A methionine, long and pliable, sits on a β-strand in the site considered here, with further strands and loops around it. The site belongs to neural cell adhesion molecule L1 from the tick Ixodes ricinus, and the sequence shown may be a single domain of that protein.

Target: MGGPSTPTDLKGEILDNDDFLVRWRRPGRPAGPLGGYMVSWKCPGAEEMSAITTENQLALKDLPNKGTNCTFLVKGFNLGPWDHQFVGDSAEFTFQLPERSPLSFFEDHDEDSPPPRA

Starting design, a 76-residue minibinder: NNPNFKTKEEVFRFMRREKLEMLQELTGKISAKEMEKVLDEMISFMQRMGDADLEPDEMVERFFEFMDEIEEDLNQ

Computed backbone of the complex, before any changes:
């Protein structure tokens, strides 16, 4: 009896509002009904953080130390017999954050760009 | 006071919902290591409740005690 297989097709992208979107596909073998996912991230010079979601994606705000390589991990947990959860193994990827927002509507903004809009 | 459930299945569905709500509320508030520990403890608790020969109302009582212990441990 084990947890779900690792999520697949992990990838990230910078959104228009400068959030970092992590997305993945459901595990190929959930080994039971999926309860959710734990997403963890570690950027150099910052504390490792985590989040729980029931979606197959998560938008992360305010990632630190732009221009560095952050490591992201995603693992699922399922609902087994008597509704106990089995935690799966993590899938992992790294992504080098740009030094500033890749928003196409802003040309050369300073390093402290204001929020693009409300 | 505790919900009045008639079957173990009803209690398990209730516990599942409450666990997920707590996990989602903890998002961004505790470290990755602490979150992993909470998940492991929840899995262990659910297994013990599945293995135990308890009445539904006793299961709910144990569940609330467990959830309180989790919150106390995290506030230290």
């Amino acid at each position: 009896m084990g947890g779900p297989s690792t999520p697949t097709d992990l990838k990230g992208e910078i959104l228009d509002n400068d959030d970092f979107l992590v997305r993945w596909r459901r595990p190929g073998r959930p080994a039971g009904p999926l309860g959710g996912y734990m997403v963890s991230w570690k950027c150099p010079g910052a504390e490792e953080m985590s989040a729980i979601t029931t979606e197959n994606q998560l938008a992360l705000k305010d990632l630190p130390n732009k221009g560095t390589n952050c490591t992201f991990l995603v693992k699922g947990f399922n609902l087994g017999p008597w509704d106990h959860q089995f935690v799966g193994d993590s899938a992992e990827f790294t992504f080098q954050l740009p030094e500033r927002s890749p928003l196409s509507f802003f040309e050369d903004h300073d390093e402290d760009s204001p929020p693009p809009r409300a | 006071n505790n919900p009045n459930f008639k079957t173990k299945e009803e209690v398990f569905r209730f516990m599942r919902r409450e666990k997920l709500e707590m996990l989602q509320e903890l998002t961004g508030k505790i470290s990755a290591k602490e979150m992993e520990k909470v998940l492991d403890e929840m899995i262990s608790f659910m297994q013990r409740m599945g293995d135990a020969d308890l009445e539904p109302d006793e299961m709910v009582e144990r569940f609330f005690e467990f959830m309180d212990e989790i919150e106390e441990d995290l506030n230290q």

Every structure and binding outcome here is computed, and none has been measured. Each mutant is built on and compared with the template, the best design so far.

In the starting model, the binder's first helix lays Phe12 against target Trp82, pairs Arg16 with Asp83 and rests Leu23 on Ile52. A connecting loop follows the target strand from Ser50 to Ile52. The second helix covers target Met38 with Met35 and Leu39, while its Glu36 forms a salt bridge with target Lys75.

The first mutant combines F12R and T27L and is predicted to bind worse. Binder Phe12 loses the aromatic ring that lay on target Trp82, and leucine replaces the loop threonine that touched Ala51 and hydrogen-bonded to the Ile52 backbone. The mutant has no reliable pose, and either swap could be responsible.

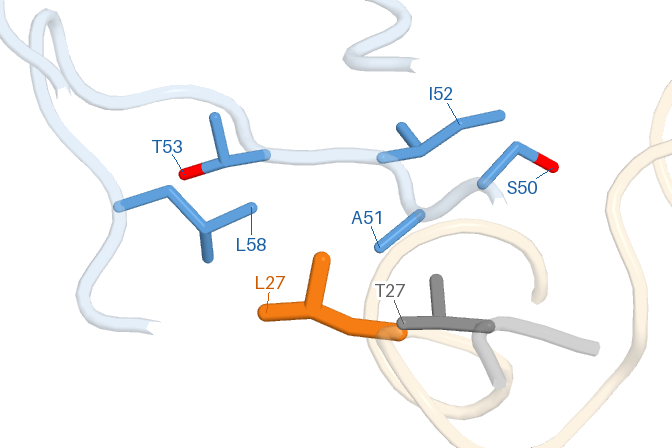
T27L near target Ser50, Ala51 and Ile52, with the old side chain gray, the new one orange and target residues blue. Each close-up shows one of several predicted models, with close polar atoms joined by dashes; the text goes by what most predictions agree on, which may be fewer bonds.

L39Y, in the second helix, leaves predicted binding about where it was. Leucine lay against target Met38, but the model cannot place the tyrosine version with confidence, so what the larger ring does is unknown. The template stays.

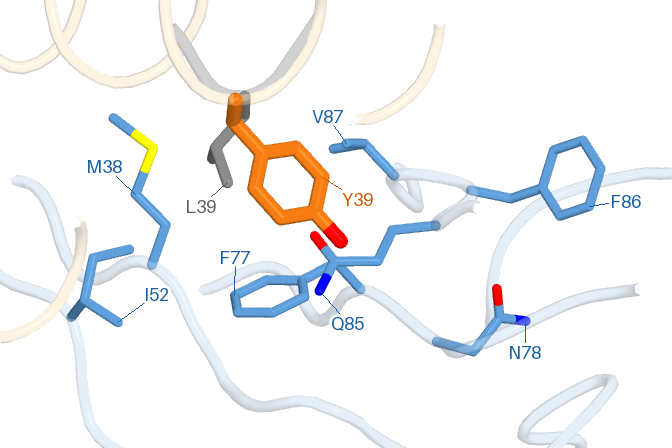
L39Y laid onto the template's pose, near target Met38, Ile52 and Phe77.

T27V with Q47Y also performs much like the template in silico and is not kept. Valine retains the shape of the threonine beside target Ala51 but lacks its hydroxyl, while binder Gln47 had no consistent partner to lose. The pose is uncertain, so this is only weak evidence that the hydroxyl is dispensable.

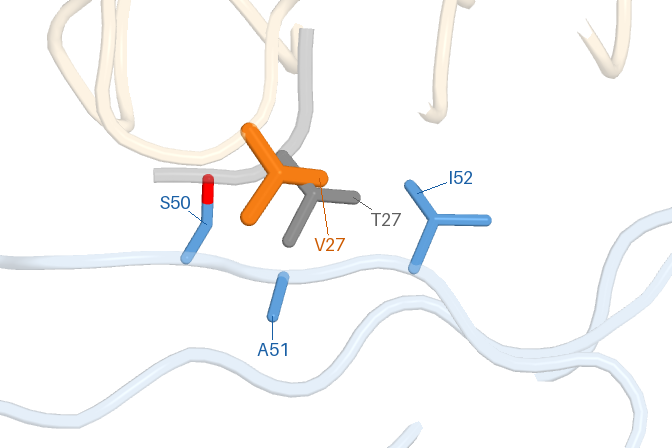
T27V beside target Ser50, Ala51 and Ile52.

Together, L23R and A32G are predicted to destabilize the complex. One puts a charge where leucine met target Ile52, and the other removes the methyl group that rested on Glu48 and Met49, leaving a glycine that may loosen the second helix. Both are plausible costs, but no dependable structure emerges to separate them.

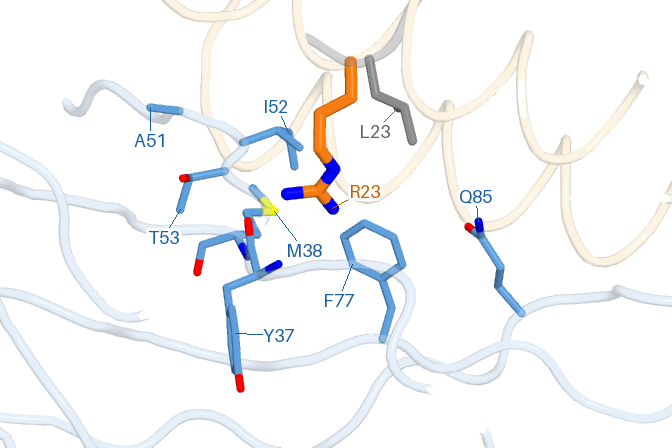
L23R laid onto the template's pose, near target Met38, Ile52 and Phe77.

T27W, on its own, underperforms in silico. The threonine sat close against target Ala51 and the Ile52 backbone, and an indole is probably too large for that space, although the mutant's own placement is unresolved.

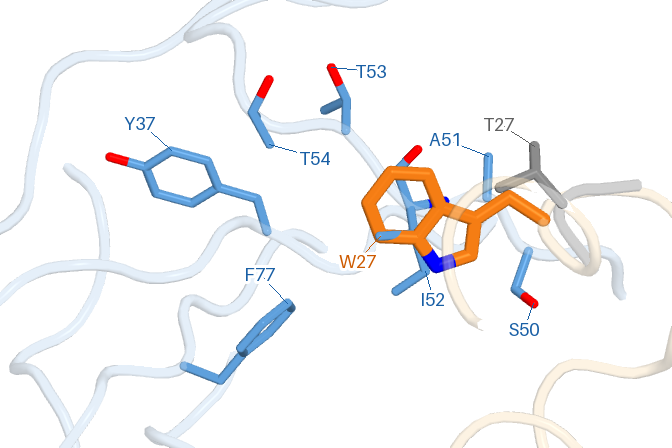
T27W laid onto the template's pose, beside target Ser50, Ala51, Ile52 and Thr53.

With F12L, predicted binding is essentially unchanged, and the starting design remains the template. Leucine keeps the position that faced target Trp82 hydrophobic, which may be enough, though the model is unsure where this mutant docks.

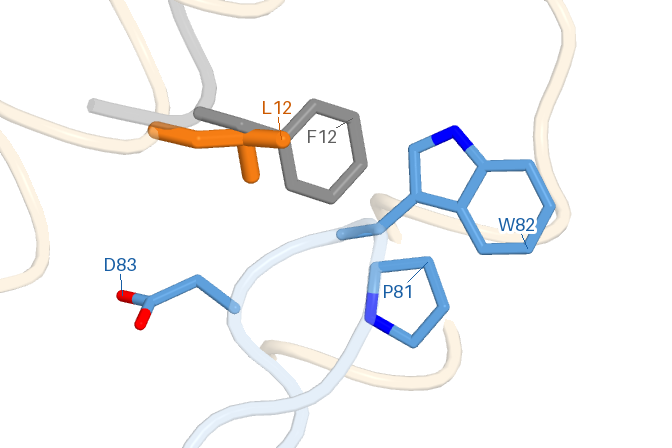
F12L near target Pro81, Trp82 and Asp83.

E36D is predicted to stabilize the complex and becomes the template. Shorter by a methylene, aspartate keeps the salt bridge with target Lys75 and also touches Met38. The first helix changes partners: Arg16 leaves target Asp83, while Lys19 meets Leu79 and Leu20 settles on Phe77 and Leu79. A shorter acid may draw the binder into a seating that covers this hydrophobic patch better.

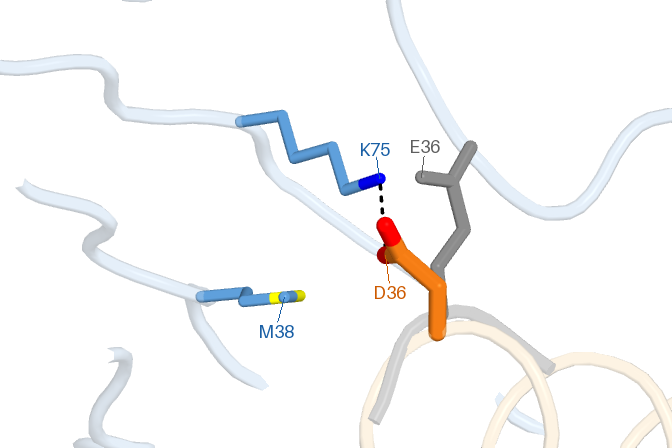
E36D with target Met38 and Lys75.

The next mutant carries S31T and M42E, and it outperforms the template in silico, so both swaps go forward. In the loop, serine only brushed target Glu47, Glu48 and Ser50, whereas threonine, with its extra methyl, sits against Glu47. In the second helix, Met42 had no stable contact and glutamate merely grazes target Leu79. Binder Arg16 picks up Leu34, while Lys19 leaves Leu79 and Asp36 leaves Met38. The credit cannot be divided between the swaps.

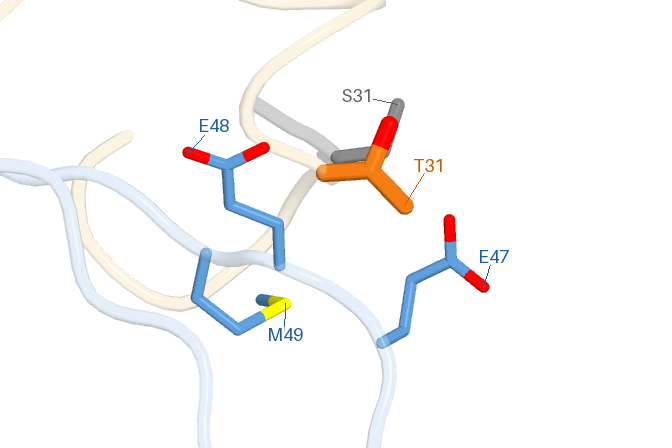
S31T beside target Glu47, Glu48 and Met49.

L20Y paired with I30V is predicted to bind far worse. Binder Leu20 lay on target Phe77, while Ile30 in the loop hardly reached Met49. Crowding by tyrosine at the hydrophobic patch is a reasonable suspicion, but there is no trustworthy pose, and the valine cannot be cleared.

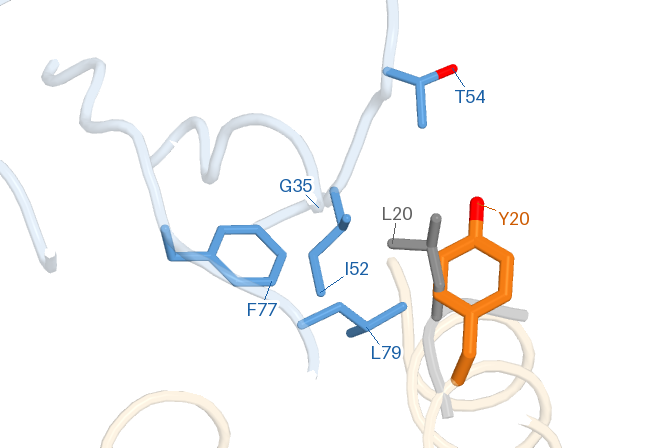
L20Y near target Ile52, Phe77 and Leu79.

I30M and D36K together underperform in silico. Met30 gains a main-chain hydrogen bond with target Ser50, but Lys36 finds no lasting partner where aspartate paired with Lys75. The binder shifts, with Gln24 moving from target Ile52 to Thr53 and Thr54, and Leu23 leaving Phe77. Repulsion between the lysines is a likely cause, though the charge reversal is not tested alone.

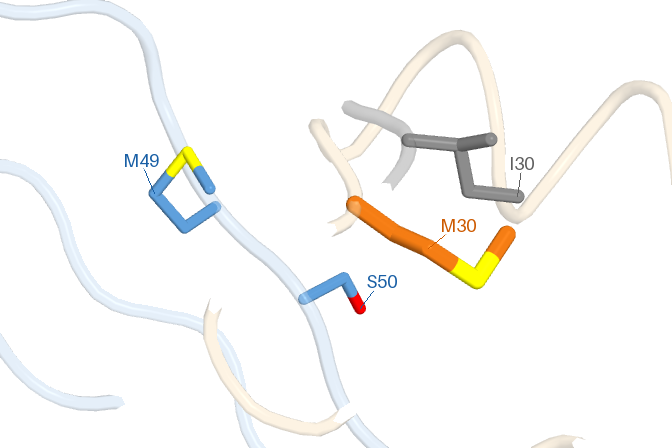
I30M beside target Met49 and Ser50.

For R16F, the prediction is a strongly destabilized complex. This first-helix arginine lay along target Leu34 and Leu79, which might seem to invite a hydrophobic replacement. A rigid ring may be unable to follow the path of a flexible chain with a polar tip, though no credible pose is available to check this.

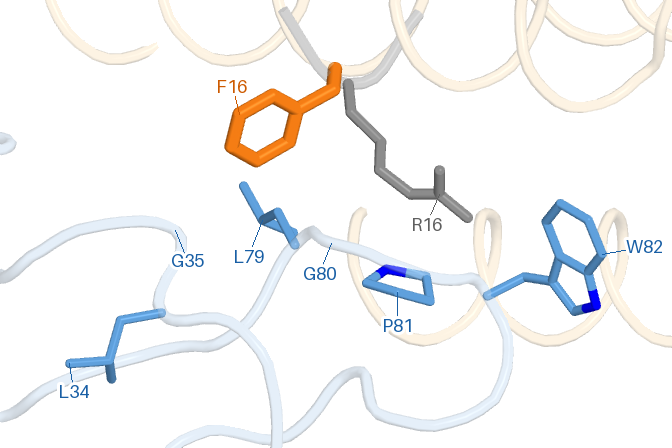
R16F near target Leu34, Leu79, Gly80 and Pro81.

M35I is predicted to bind much worse, and the model no longer settles on a docking arrangement. Binder Met35 reached from the second helix to target Met38 and Ile52. Isoleucine is also hydrophobic but shorter and β-branched, so reach and shape appear to matter here.

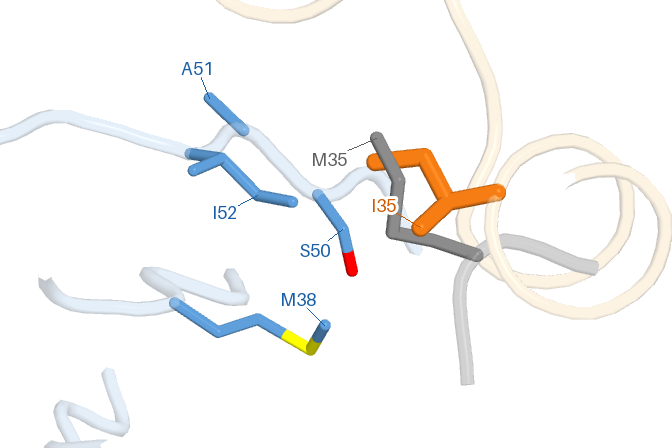
M35I near target Met38, Ser50, Ala51 and Ile52.

Q47R weakens predicted binding. In the current template binder Gln47 rests on target Phe86, and arginine does the same. Elsewhere Asp36 regains target Met38 and Arg16 loses Leu34, small changes that do not clearly explain the result.

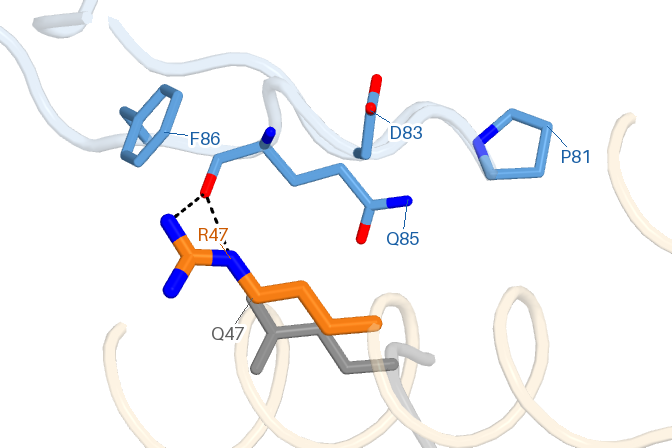
Q47R near target Asp83, Gln85 and Phe86.

T27S is predicted to bind better and is adopted as the template. Serine preserves the contact with target Ala51 and the hydrogen bond to the Ile52 backbone, and neighboring Gly28 recovers the main-chain hydrogen bond with target Ser50 seen at the start. Shedding the methyl probably lets the loop lie closer to the strand, which fits the setback with tryptophan and the neutral result for the mutant carrying valine.

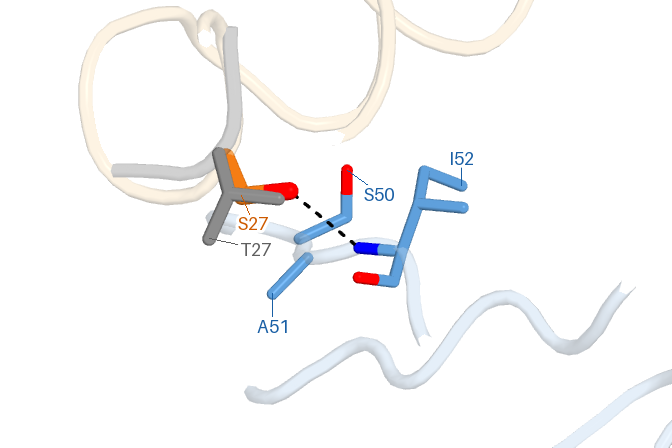
T27S beside target Ser50, Ala51 and Ile52.

In silico, E42L underperforms the new template. Glutamate only skimmed target Leu79, and leucine makes no persistent contact. Although Asp36 gains target Met38, binder Ile43 and Met46 come off Leu79 and Arg16 loses a hydrogen bond to the Gly80 backbone. The cost appears to be indirect, through the seating of the helices.

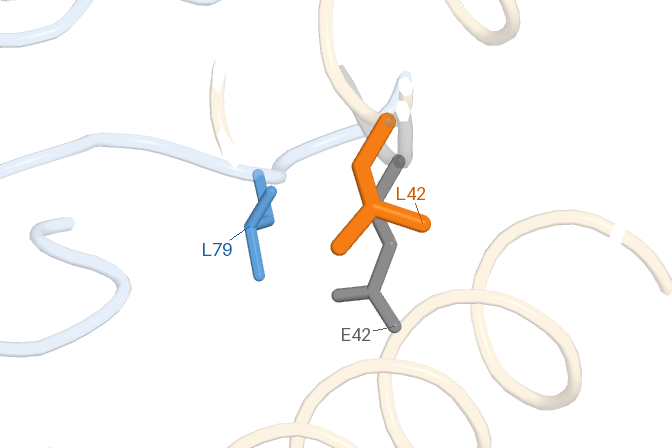
E42L near target Leu79.

At the same position, E42F makes no appreciable difference to predicted binding and is not carried forward. The ring lightly touches target Leu79 and Gln85. Gains, including a hydrogen bond from Lys19 to target Gln85, may offset losses such as the one from Arg16 to Gly80. Evidently the model does not require a negative charge here.

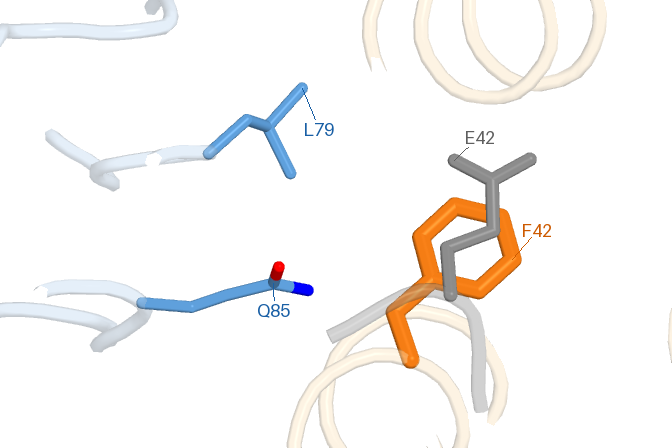
E42F near target Leu79 and Gln85.

L23M comes out level with the template in silico, so leucine stays. Both side chains reach from the first helix to target Ile52 and Phe77, suggesting that either medium-sized aliphatic residue can fill this space.

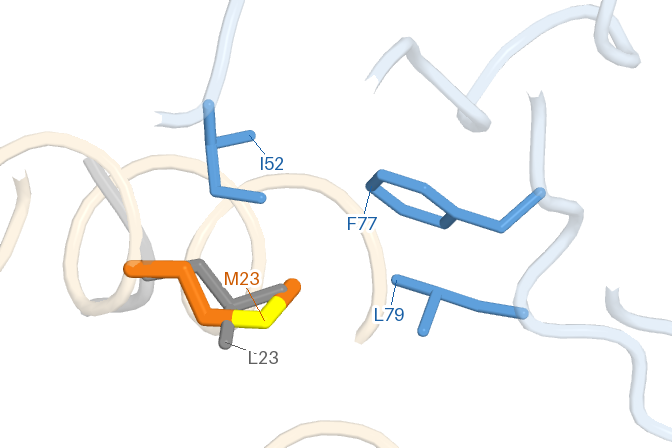
L23M with target Ile52, Phe77 and Leu79.

Combining D36V and I43A is predicted to destabilize the complex severely. Valine touches target Met38 but gives up the Lys75 salt bridge, and alanine keeps neither of isoleucine's contacts with Leu79 and Phe86. The binder moves, pulling Phe12 off target Pro81, Arg16 off Gly80 and Leu23 off Phe77. Losing an ion pair and a hydrophobic anchor on the same helix could account for this, in unknown shares.

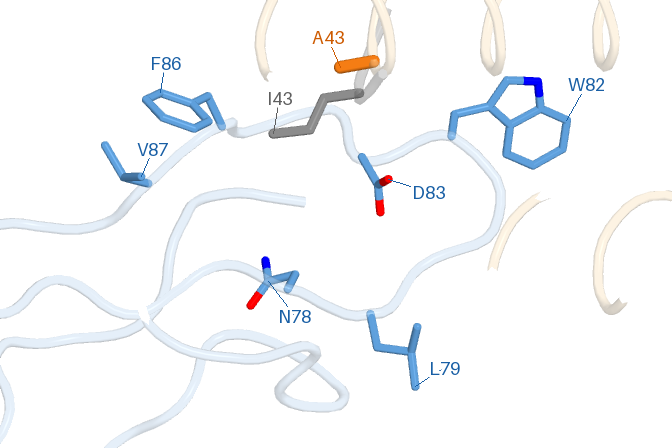
I43A near target Leu79, Trp82 and Phe86.

G28Q is predicted to bind worse. The loop loses both its main-chain hydrogen bond to target Ser50 and the bond from Ser27 to Ile52, and glutamine supplies no steady contact in return. Binder Leu39 also leaves target Met38 as Asp36 moves onto it. Glycine probably permits a backbone conformation or close approach that glutamine cannot match.

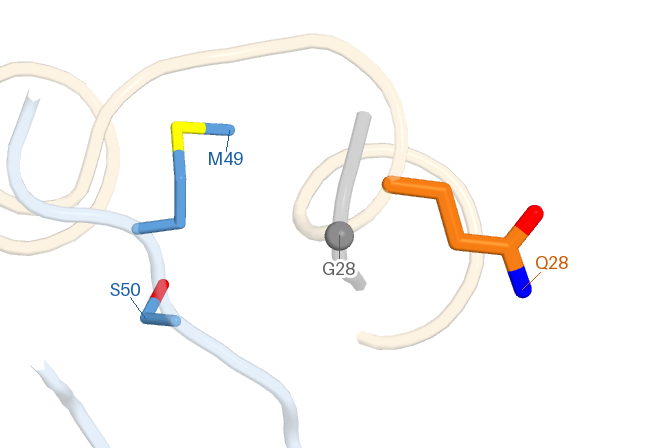
G28Q beside target Met49 and Ser50.

The best design overall carries T27S, S31T, E36D and M42E. It is predicted to bind far better than the starting design, with a confidently modelled interface.

Final design: NNPNFKTKEEVFRFMRREKLEMLQELSGKITAKEMDKVLDEEISFMQRMGDADLEPDEMVERFFEFMDEIEEDLNQ

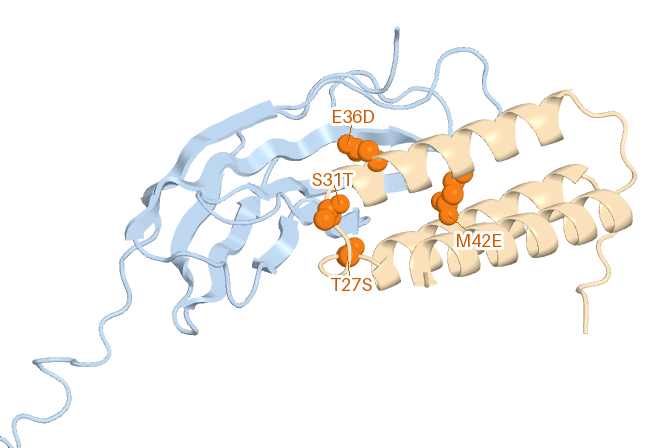
The final complex, with the target pale blue, the binder pale orange and side chains that differ from the start as orange spheres.

The predictions favor a binder that covers target Met38, Ile52, Phe77, Leu79 and Phe86 with well-fitted aliphatic side chains. Binder position 35 prefers methionine's unbranched reach, position 23 accepts leucine or methionine, and Leu20, Leu39, Ile43 and Met46 complete that surface. Along the strand from target Ser50 to Ile52, the models prefer a compact loop, with serine at binder position 27 and glycine at 28, followed by Thr31 and Ala32 against target Glu47 to Met49. Around the hydrophobic patch they favor a short acid at position 36 facing target Lys75, arginine at 16 reaching the Gly80 backbone, and glutamine over arginine at 47.

The swaps to avoid, by these predictions, are added bulk at 27 or 28, isoleucine at 35, phenylalanine at 16 and leucine at 42, a peripheral position that tolerates glutamate or phenylalanine. Removing the acid at 36, enlarging Leu20, charging Leu23 and trimming Ile43 also look unfavorable, though each is seen only alongside another swap.